# Mutating a minibinder against Rho termination factor

The target is Rho termination factor from Micrococcales: MAKIATPVEGFTGHVAGVAFENGIGETDSLAALAYFRRQGYTVVQDEAEEPAFPEGDPSEKWTVGQLTAYAAAHGVNLGDAKKKDELLAALVPAAPAE

The minibinder starts as: SFPPILEVKVVGKGGNSVTADYSASEGLLGVTIVADGRPYPTAVAIDDVKSADDLVKAAKKNLPDLKLTDELEKLIKEAYEKIKKLIDKARS

Structure prediction before any mutation:
Amino acid sequence: MAKIATPVEGFTGHVAGVAFENGIGETDSLAALAYFRRQGYTVVQDEAEEPAFPEGDPSEKWTVGQLTAYAAAHGVNLGDAKKKDELLAALVPAAPAE
Amino acid sequence: SFPPILEVKVVGKGGNSVTADYSASEGLLGVTIVADGRPYPTAVAIDDVKSADDLVKAAKKNLPDLKLTDELEKLIKEAYEKIKKLIDKARS
């Protein structure tokens, strides 16, 4: 479930099947969210109890899907990495650890 | 990447206008009505709108604060007819 704010203050009405009141609506529709993002609405997704990846740094305990989501969220280029050890190597923090 | 966004704008008196847009990836027909300098945005599923009159009815339902004058209804219908033609060409 994501909260959406219209760029029109105080807006009341329906957009893409979403009811807005005082410029705020909520939806989990992927098509509606894509529309809102393209149109310049503010989209705030709730941090779910089960996020796309765990809190903390990447580790071997994460799945390939979790590692991939982490890279996308942090702007890490994975290149051709496909195996878990390759993904972990790419996700070692770029900040100077030394 | 997806097909480009289809968009049309119809301009009326006093700065009134209606902009319609469509993206096949979303399946949504977006409509932004500018009346008296204020925007009234909405969007509907393209498959729920079968005629220009359907779009006018949707605008009335979705935008309760908007006073739909005869001019605005005409602009909405013109925008629908124009974007519907573009949608049909893109689908052919």

All structures here are predictions, and every effect on binding is computed from them rather than measured.

## Step 1

What does R38K/D65N do to the starting binder?

The modelled interaction stays about the same, so the starting design remains the incumbent, the best so far. The binder's R38 only grazes target E9, and K38 has no lasting contact. Binder residue 65 brushes target T12 whether charged or neutral.

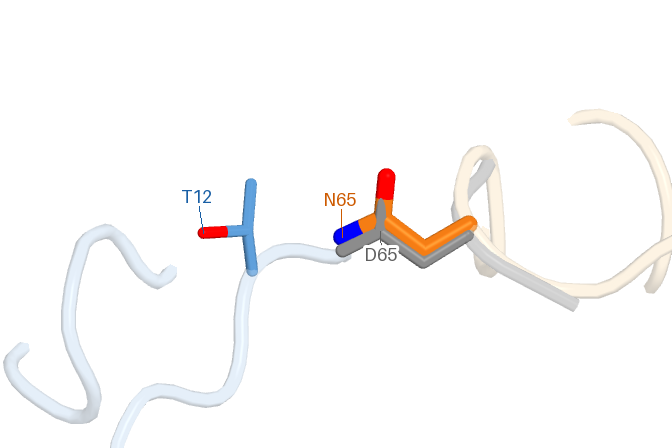
D65N beside target T12, with the old side chain gray, the new one orange and the target blue. Dashes in these pictures mark polar contacts in a single prediction; the discussion ignores those that don't recur across predictions.

## Step 2

How does the binder fare with P3Y/L28F?

The modelled interaction gets stronger, and both mutations are kept. On the binder's third strand, L28 rests against target A16 and Y35. The larger F28 also reaches A31 and A32 in the target's helix. Fuller coverage of this nonpolar patch is the likely cause, since position 3 stays off the interface, though neither mutation is tested alone.

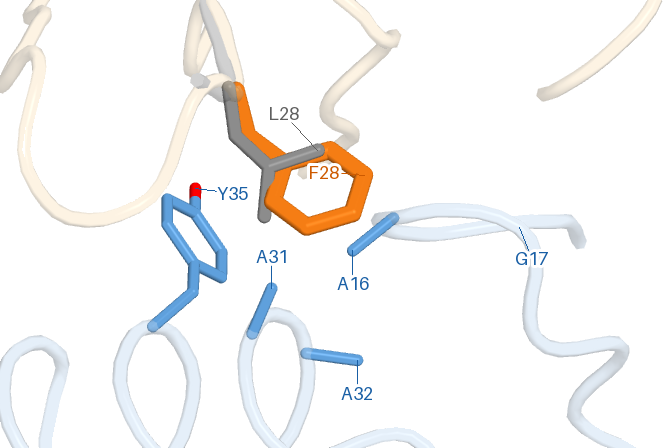
L28F among target A16, A31, A32 and Y35.

## Step 3

What follows from F28G/A43L?

The modelled interaction becomes far weaker, and the pair is dropped. The binder cannot be placed reliably, leaving only the old contacts as clues. Glycine removes the ring covering the nonpolar patch. Leucine may crowd the spot where A43, on the binder's fourth strand, meets target Y35 and forms a backbone hydrogen bond with target A16.

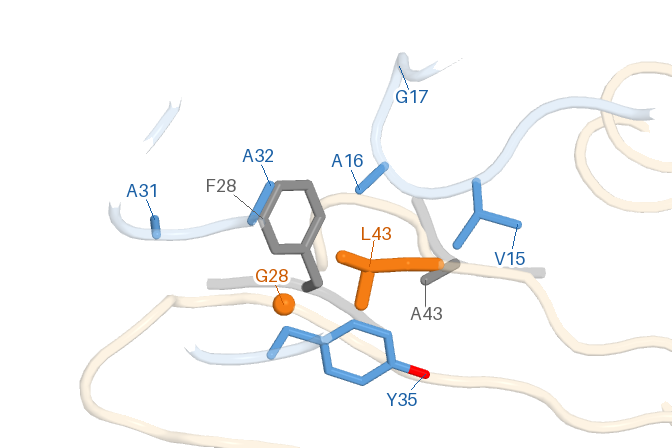
A43L and F28G near target V15, A16, A31, A32 and Y35.

## Step 4

Where does I5V/F28Y/P41A/A43L leave the design?

With a much weaker modelled interaction, so the incumbent stands. No dependable complex emerges. Binder P41 had contacted target V8 and F11, and alanine offers them less surface. A hydroxyl on the ring at 28 or extra bulk at 43 could also be responsible.

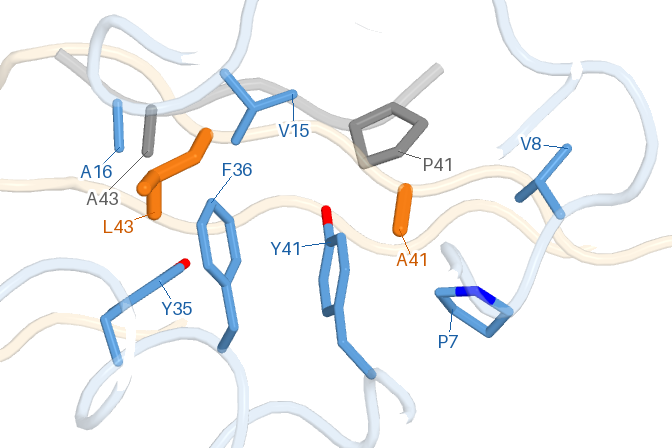
A43L and P41A near target V8, V15, A16 and Y35.

## Step 5

What is the effect of I5V/A24E?

The modelled interaction strengthens, making this the incumbent. Both positions lie in binder loops. V5 leans against target R38 just as isoleucine did, and residue 24 has no lasting target contact in either form. The contacts do not explain the gain.

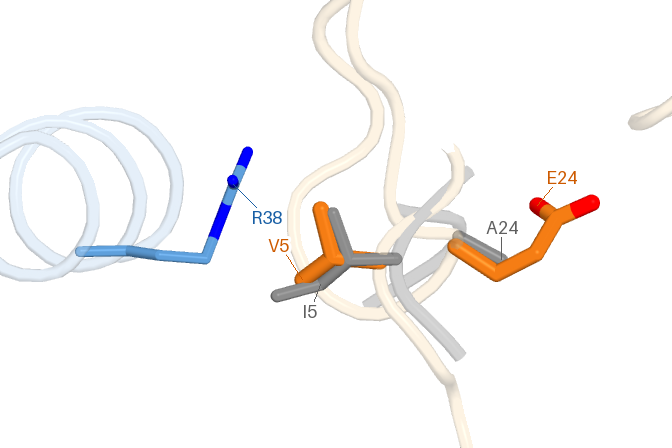
I5V and A24E with target R38.

## Step 6

How does D21Y/F28I/P41K/D65S compare with the incumbent?

Its modelled interaction is far weaker, and it is discarded. The binding geometry is uncertain, but tyrosine lacks the charge behind binder D21's salt bridge to target R38. Lysine at 41 brings a charge toward the nonpolar target V8 and F11, and position 28 loses its ring. Any of these could contribute.

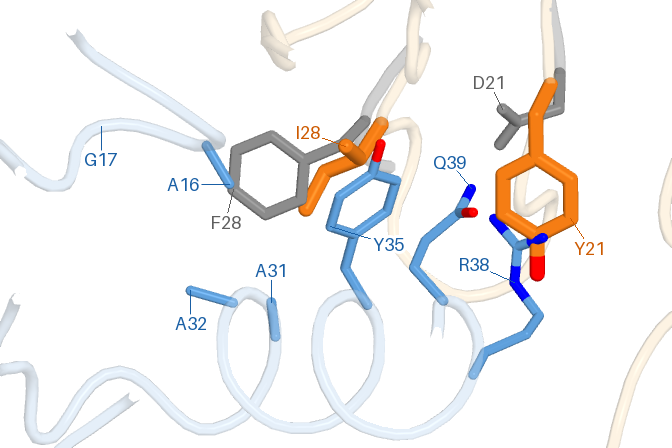
F28I and D21Y, laid onto the earlier design's pose, near target A16, Y35, R38 and Q39.

## Step 7

What happens with A20L/L66A?

The modelled interaction weakens sharply, and neither mutation is kept. Neither position holds a target contact before or after, yet binder P39 leaves target V8 and binder L63 leaves target F11. Binder N62 trades its backbone-to-backbone bond with target H14 for another hydrogen bond to that backbone, and now meets target G13. Altered packing within the binder may be shifting its binding face.

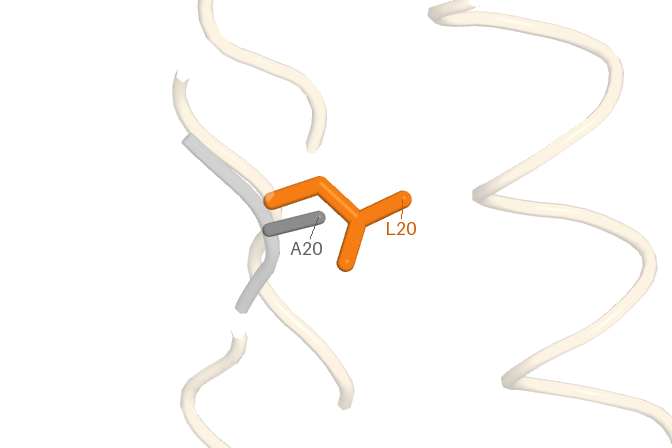
A20L, with no target residue close enough to draw.

## Step 8

What does T32L/K57A bring?

Little changes in the modelled interaction, and the incumbent stays. Position 32 on the binder's third strand and position 57 in its first helix both become less polar, but neither engages the target in either form.

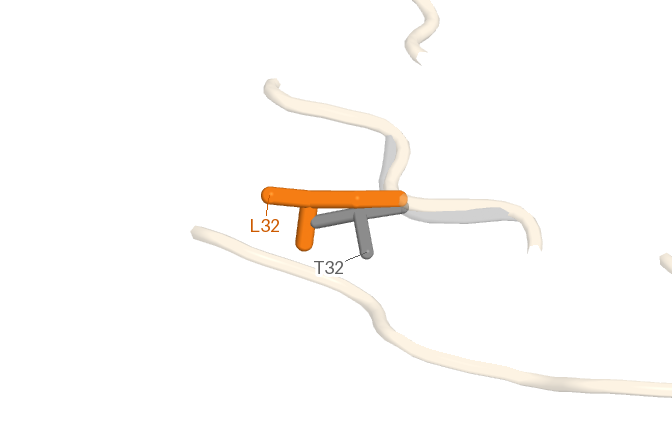
T32L, with no target residue within drawing range.

## Step 9

How does the design respond to P4E/G15K/I46Y/A90M?

The modelled interaction gets stronger, and all four mutations carry forward. Positions 4, 15 and 46 lie in binder loops, and 90 lies in its second helix. None has a steady hold on the target before or after, so the gain is unexplained and no single mutation can be credited.

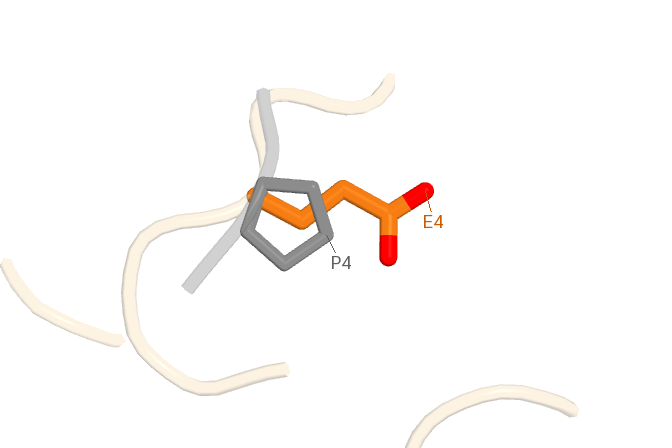
P4E, with no target residue near enough to show.

## Step 10

What comes of D21V/E26Q/F28W/P41Y?

A far weaker modelled interaction results, and the set is rejected. The complex is too uncertain to read new contacts. Binder D21 and E26 had each formed a salt bridge with target R38, and both charges are now gone. The larger rings at 28 and 41 may also overfill their sites.

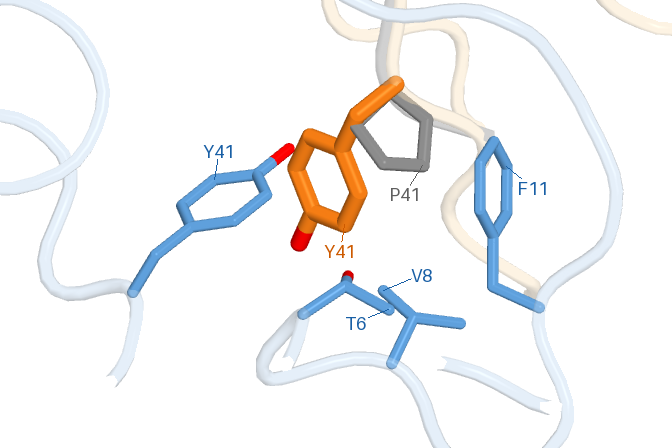
P41Y, laid onto the earlier design's pose, near target T6, V8, F11 and Y41.

## Step 11

How does S23A/A45P turn out?

The modelled interaction holds roughly level, so the incumbent is unchanged. Binder S23 gives up a glancing contact with target R38, apparently at little cost. Proline often disrupts strands, but it seems tolerated at 45, where neither residue engages the target.

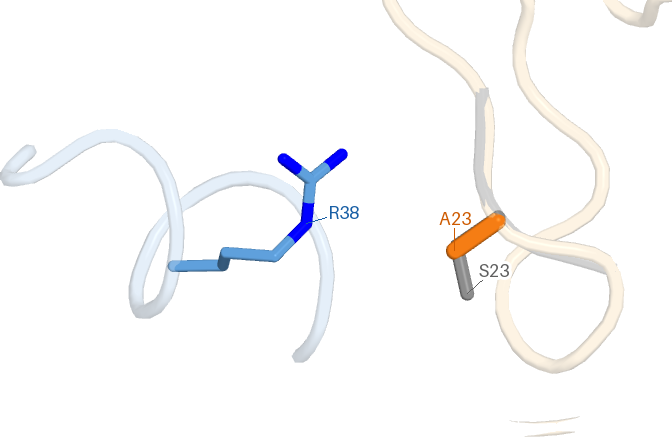
S23A beside target R38.

## Step 12

What does L66A/E81K do?

It makes the modelled interaction much weaker and is set aside. Neither site contacts the target steadily, but binder T42 loses its hydrogen bond to target H14, binder N62 rearranges its bonding to H14, and binder L63 again leaves target F11. Step 7 shares L66A and similar shifts, suggesting that L66 supports the neighbouring stretch of the binder, although L66A is never tested alone.

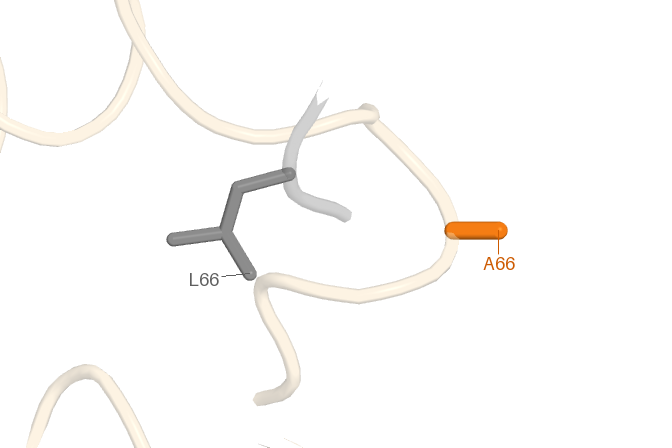
L66A, with the old binder laid onto the new pose and no target residue close enough to draw.

## Step 13

Which way does S23D/L63V move the design?

Toward a much weaker modelled interaction, so both mutations are dropped. Binder D23 gains a salt bridge to target R38, while the shorter V63 only skims target F11, against which leucine had nestled. The lost hydrophobic contact plausibly outweighs another acid beside an arginine that already has partners.

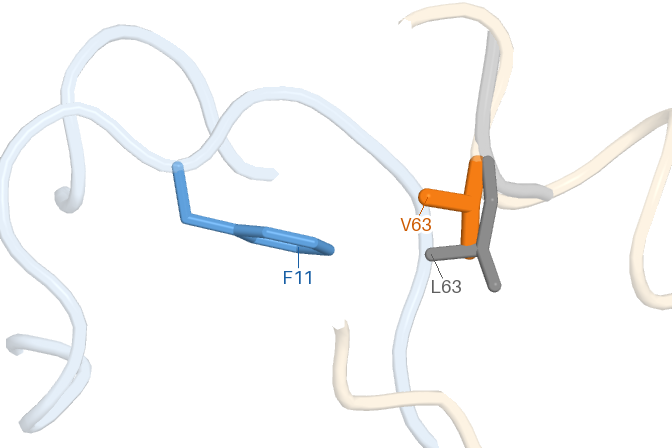
L63V beside target F11.

## Step 14

What is the result of E26H/F28L/P41I/D65E?

The modelled interaction is far weaker, and the incumbent remains. No trustworthy placement is found. Histidine replaces an acid that paired with target R38, and isoleucine reshapes the side chain facing target V8 and F11. Leucine at 28 is unlikely to be the whole explanation, since the starting design docks with it.

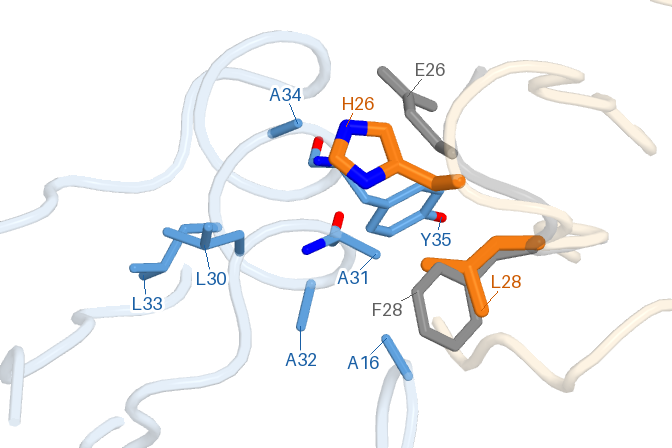
E26H and F28L, laid onto the earlier design's pose, near target A16, A31, A32, A34 and Y35.

## Step 15

How does D21K/T42I fare?

The modelled interaction weakens greatly, and the pair is discarded. Where this binder sits is unclear. Lysine reverses the charge facing target R38, which probably turns attraction into repulsion and may also cost the hydrogen bond to target Q39. Isoleucine lacks the hydroxyl with which binder T42 can bond to the backbone of target H14.

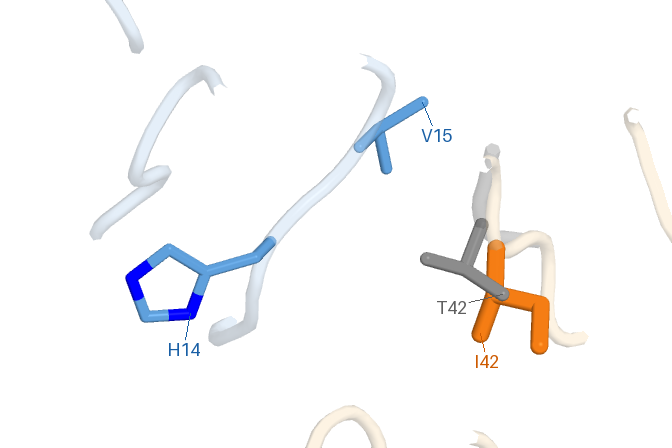
T42I beside target H14 and V15.

## Step 16

What happens when the binder takes V5Q/P64H?

Its modelled interaction gets far weaker, so the incumbent holds. Binder Q5 still lies against target R38 and even adds a hydrogen bond to it. Binder P64 had brushed target T12 and G13, while H64 brushes only T12. These contacts do not account for the loss, though removing proline might loosen the loop carrying L63.

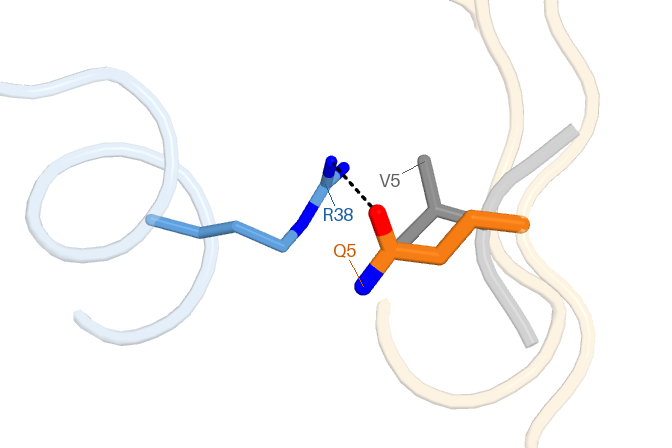
V5Q beside target R38.

## Step 17

Where does D21E/E26G/A43V/N62D lead?

To a far weaker modelled interaction, and nothing is kept. With no reliable complex, the causes can only be inferred. Glycine removes binder E26's salt bridge to target R38 and the side chain that lay along target A34 and Y35. Branching at 43 or a new charge at 62 could disturb backbone bonds to target A16 and H14, respectively.

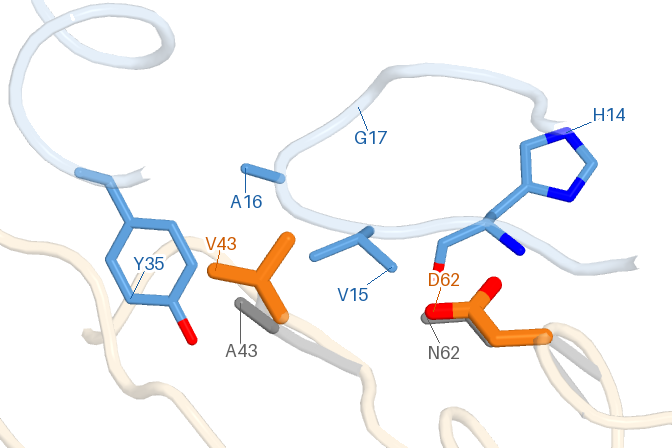
A43V and N62D, laid onto the earlier design's pose, near target H14, V15, A16 and Y35.

## Step 18

How does V5I/T42F compare?

The modelled interaction is much weaker, and the variant is rejected. Binder residue 5 contacts target R38 either way. F42 loses threonine's hydrogen bond to the target H14 backbone and only grazes H14, V15 and Y35. New contacts from binder A43 to target V15 and binder P64 to target T12 do not compensate. Together with step 15, this suggests that 42 needs a small polar side chain.

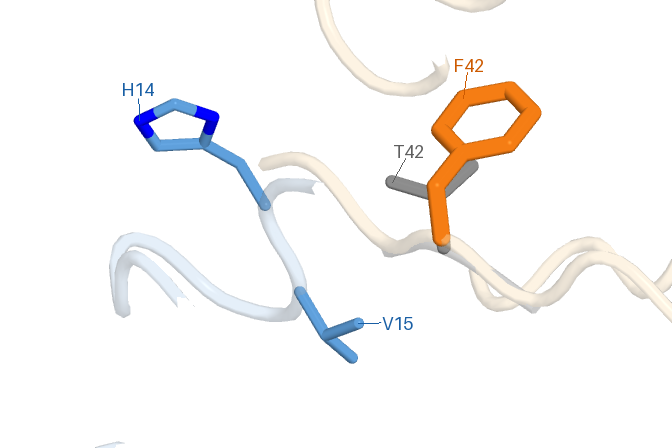
T42F beside target H14 and V15.

## Step 19

What does F2P/F28L/D36E/M90A produce?

The modelled interaction gets weaker, and the incumbent stays. Binder L28 retains target A16 and Y35 but no longer reaches A31 and A32. Binder E26 regains a hydrogen bond to the target Y35 backbone but lies less snugly against target R38. This mirrors step 2 and supports phenylalanine at 28, although the other mutations, all off the interface, may contribute.

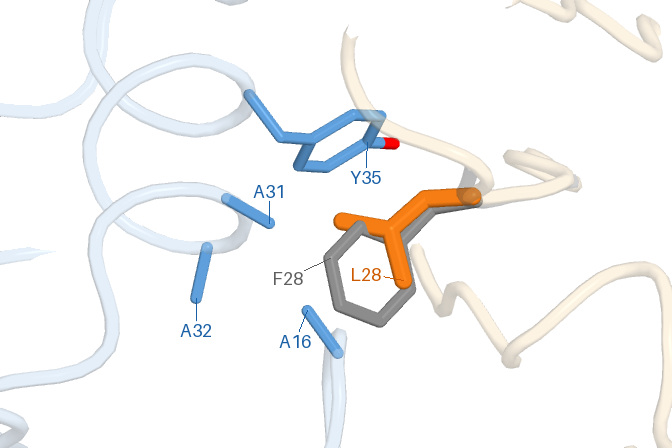
F28L among target A16, A31, A32 and Y35.

## What this target wants from a binder

The best design is the one from step 9: SFYEVLEVKVVGKGKNSVTADYSESEGFLGVTIVADGRPYPTAVAYDDVKSADDLVKAAKKNLPDLKLTDELEKLIKEAYEKIKKLIDKMRS

It carries P3Y/P4E/I5V/G15K/A24E/L28F/I46Y/A90M. Its interface is predicted with confidence, and its modelled interaction is far stronger than that of the starting design.

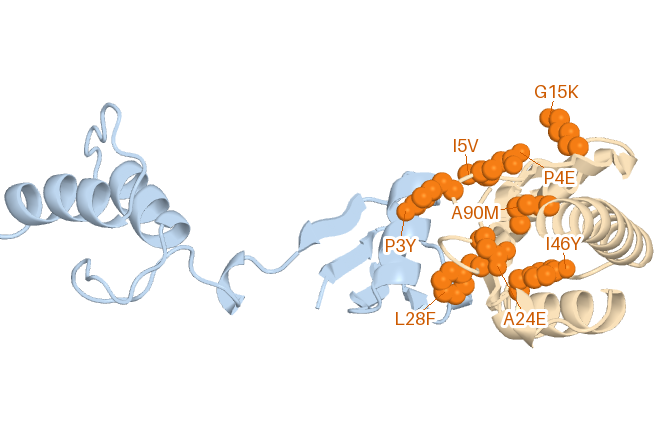
The final complex, with the target pale blue, the binder pale orange and side chains that differ from the start as orange spheres.

Along the target's helix, the predictions favor acids at binder positions 21 and 26 to pair with target R38, with D21 also bonding to target Q39 and a compact nonpolar V5 alongside. They favor phenylalanine at 28, spanning target A16, A31, A32 and Y35.

Along the target's strand and adjoining loop, they favor hydrogen bonds to the backbone: a small A43 on the binder pairs with target A16, while the polar T42 and N62 hold target H14. The target's V8 and F11 suit nonpolar cover from binder P39, P41 and L63, with L66 probably giving indirect support.

The predictions argue against removing or reversing the acids, enlarging 42 or 43, replacing F28 or P41, and shortening L63 or L66. Because mutations always came in groups, each of these preferences is an inference. Overall, the predictions favor preserving the backbone bonds and nonpolar fit over adding polar contacts to target R38.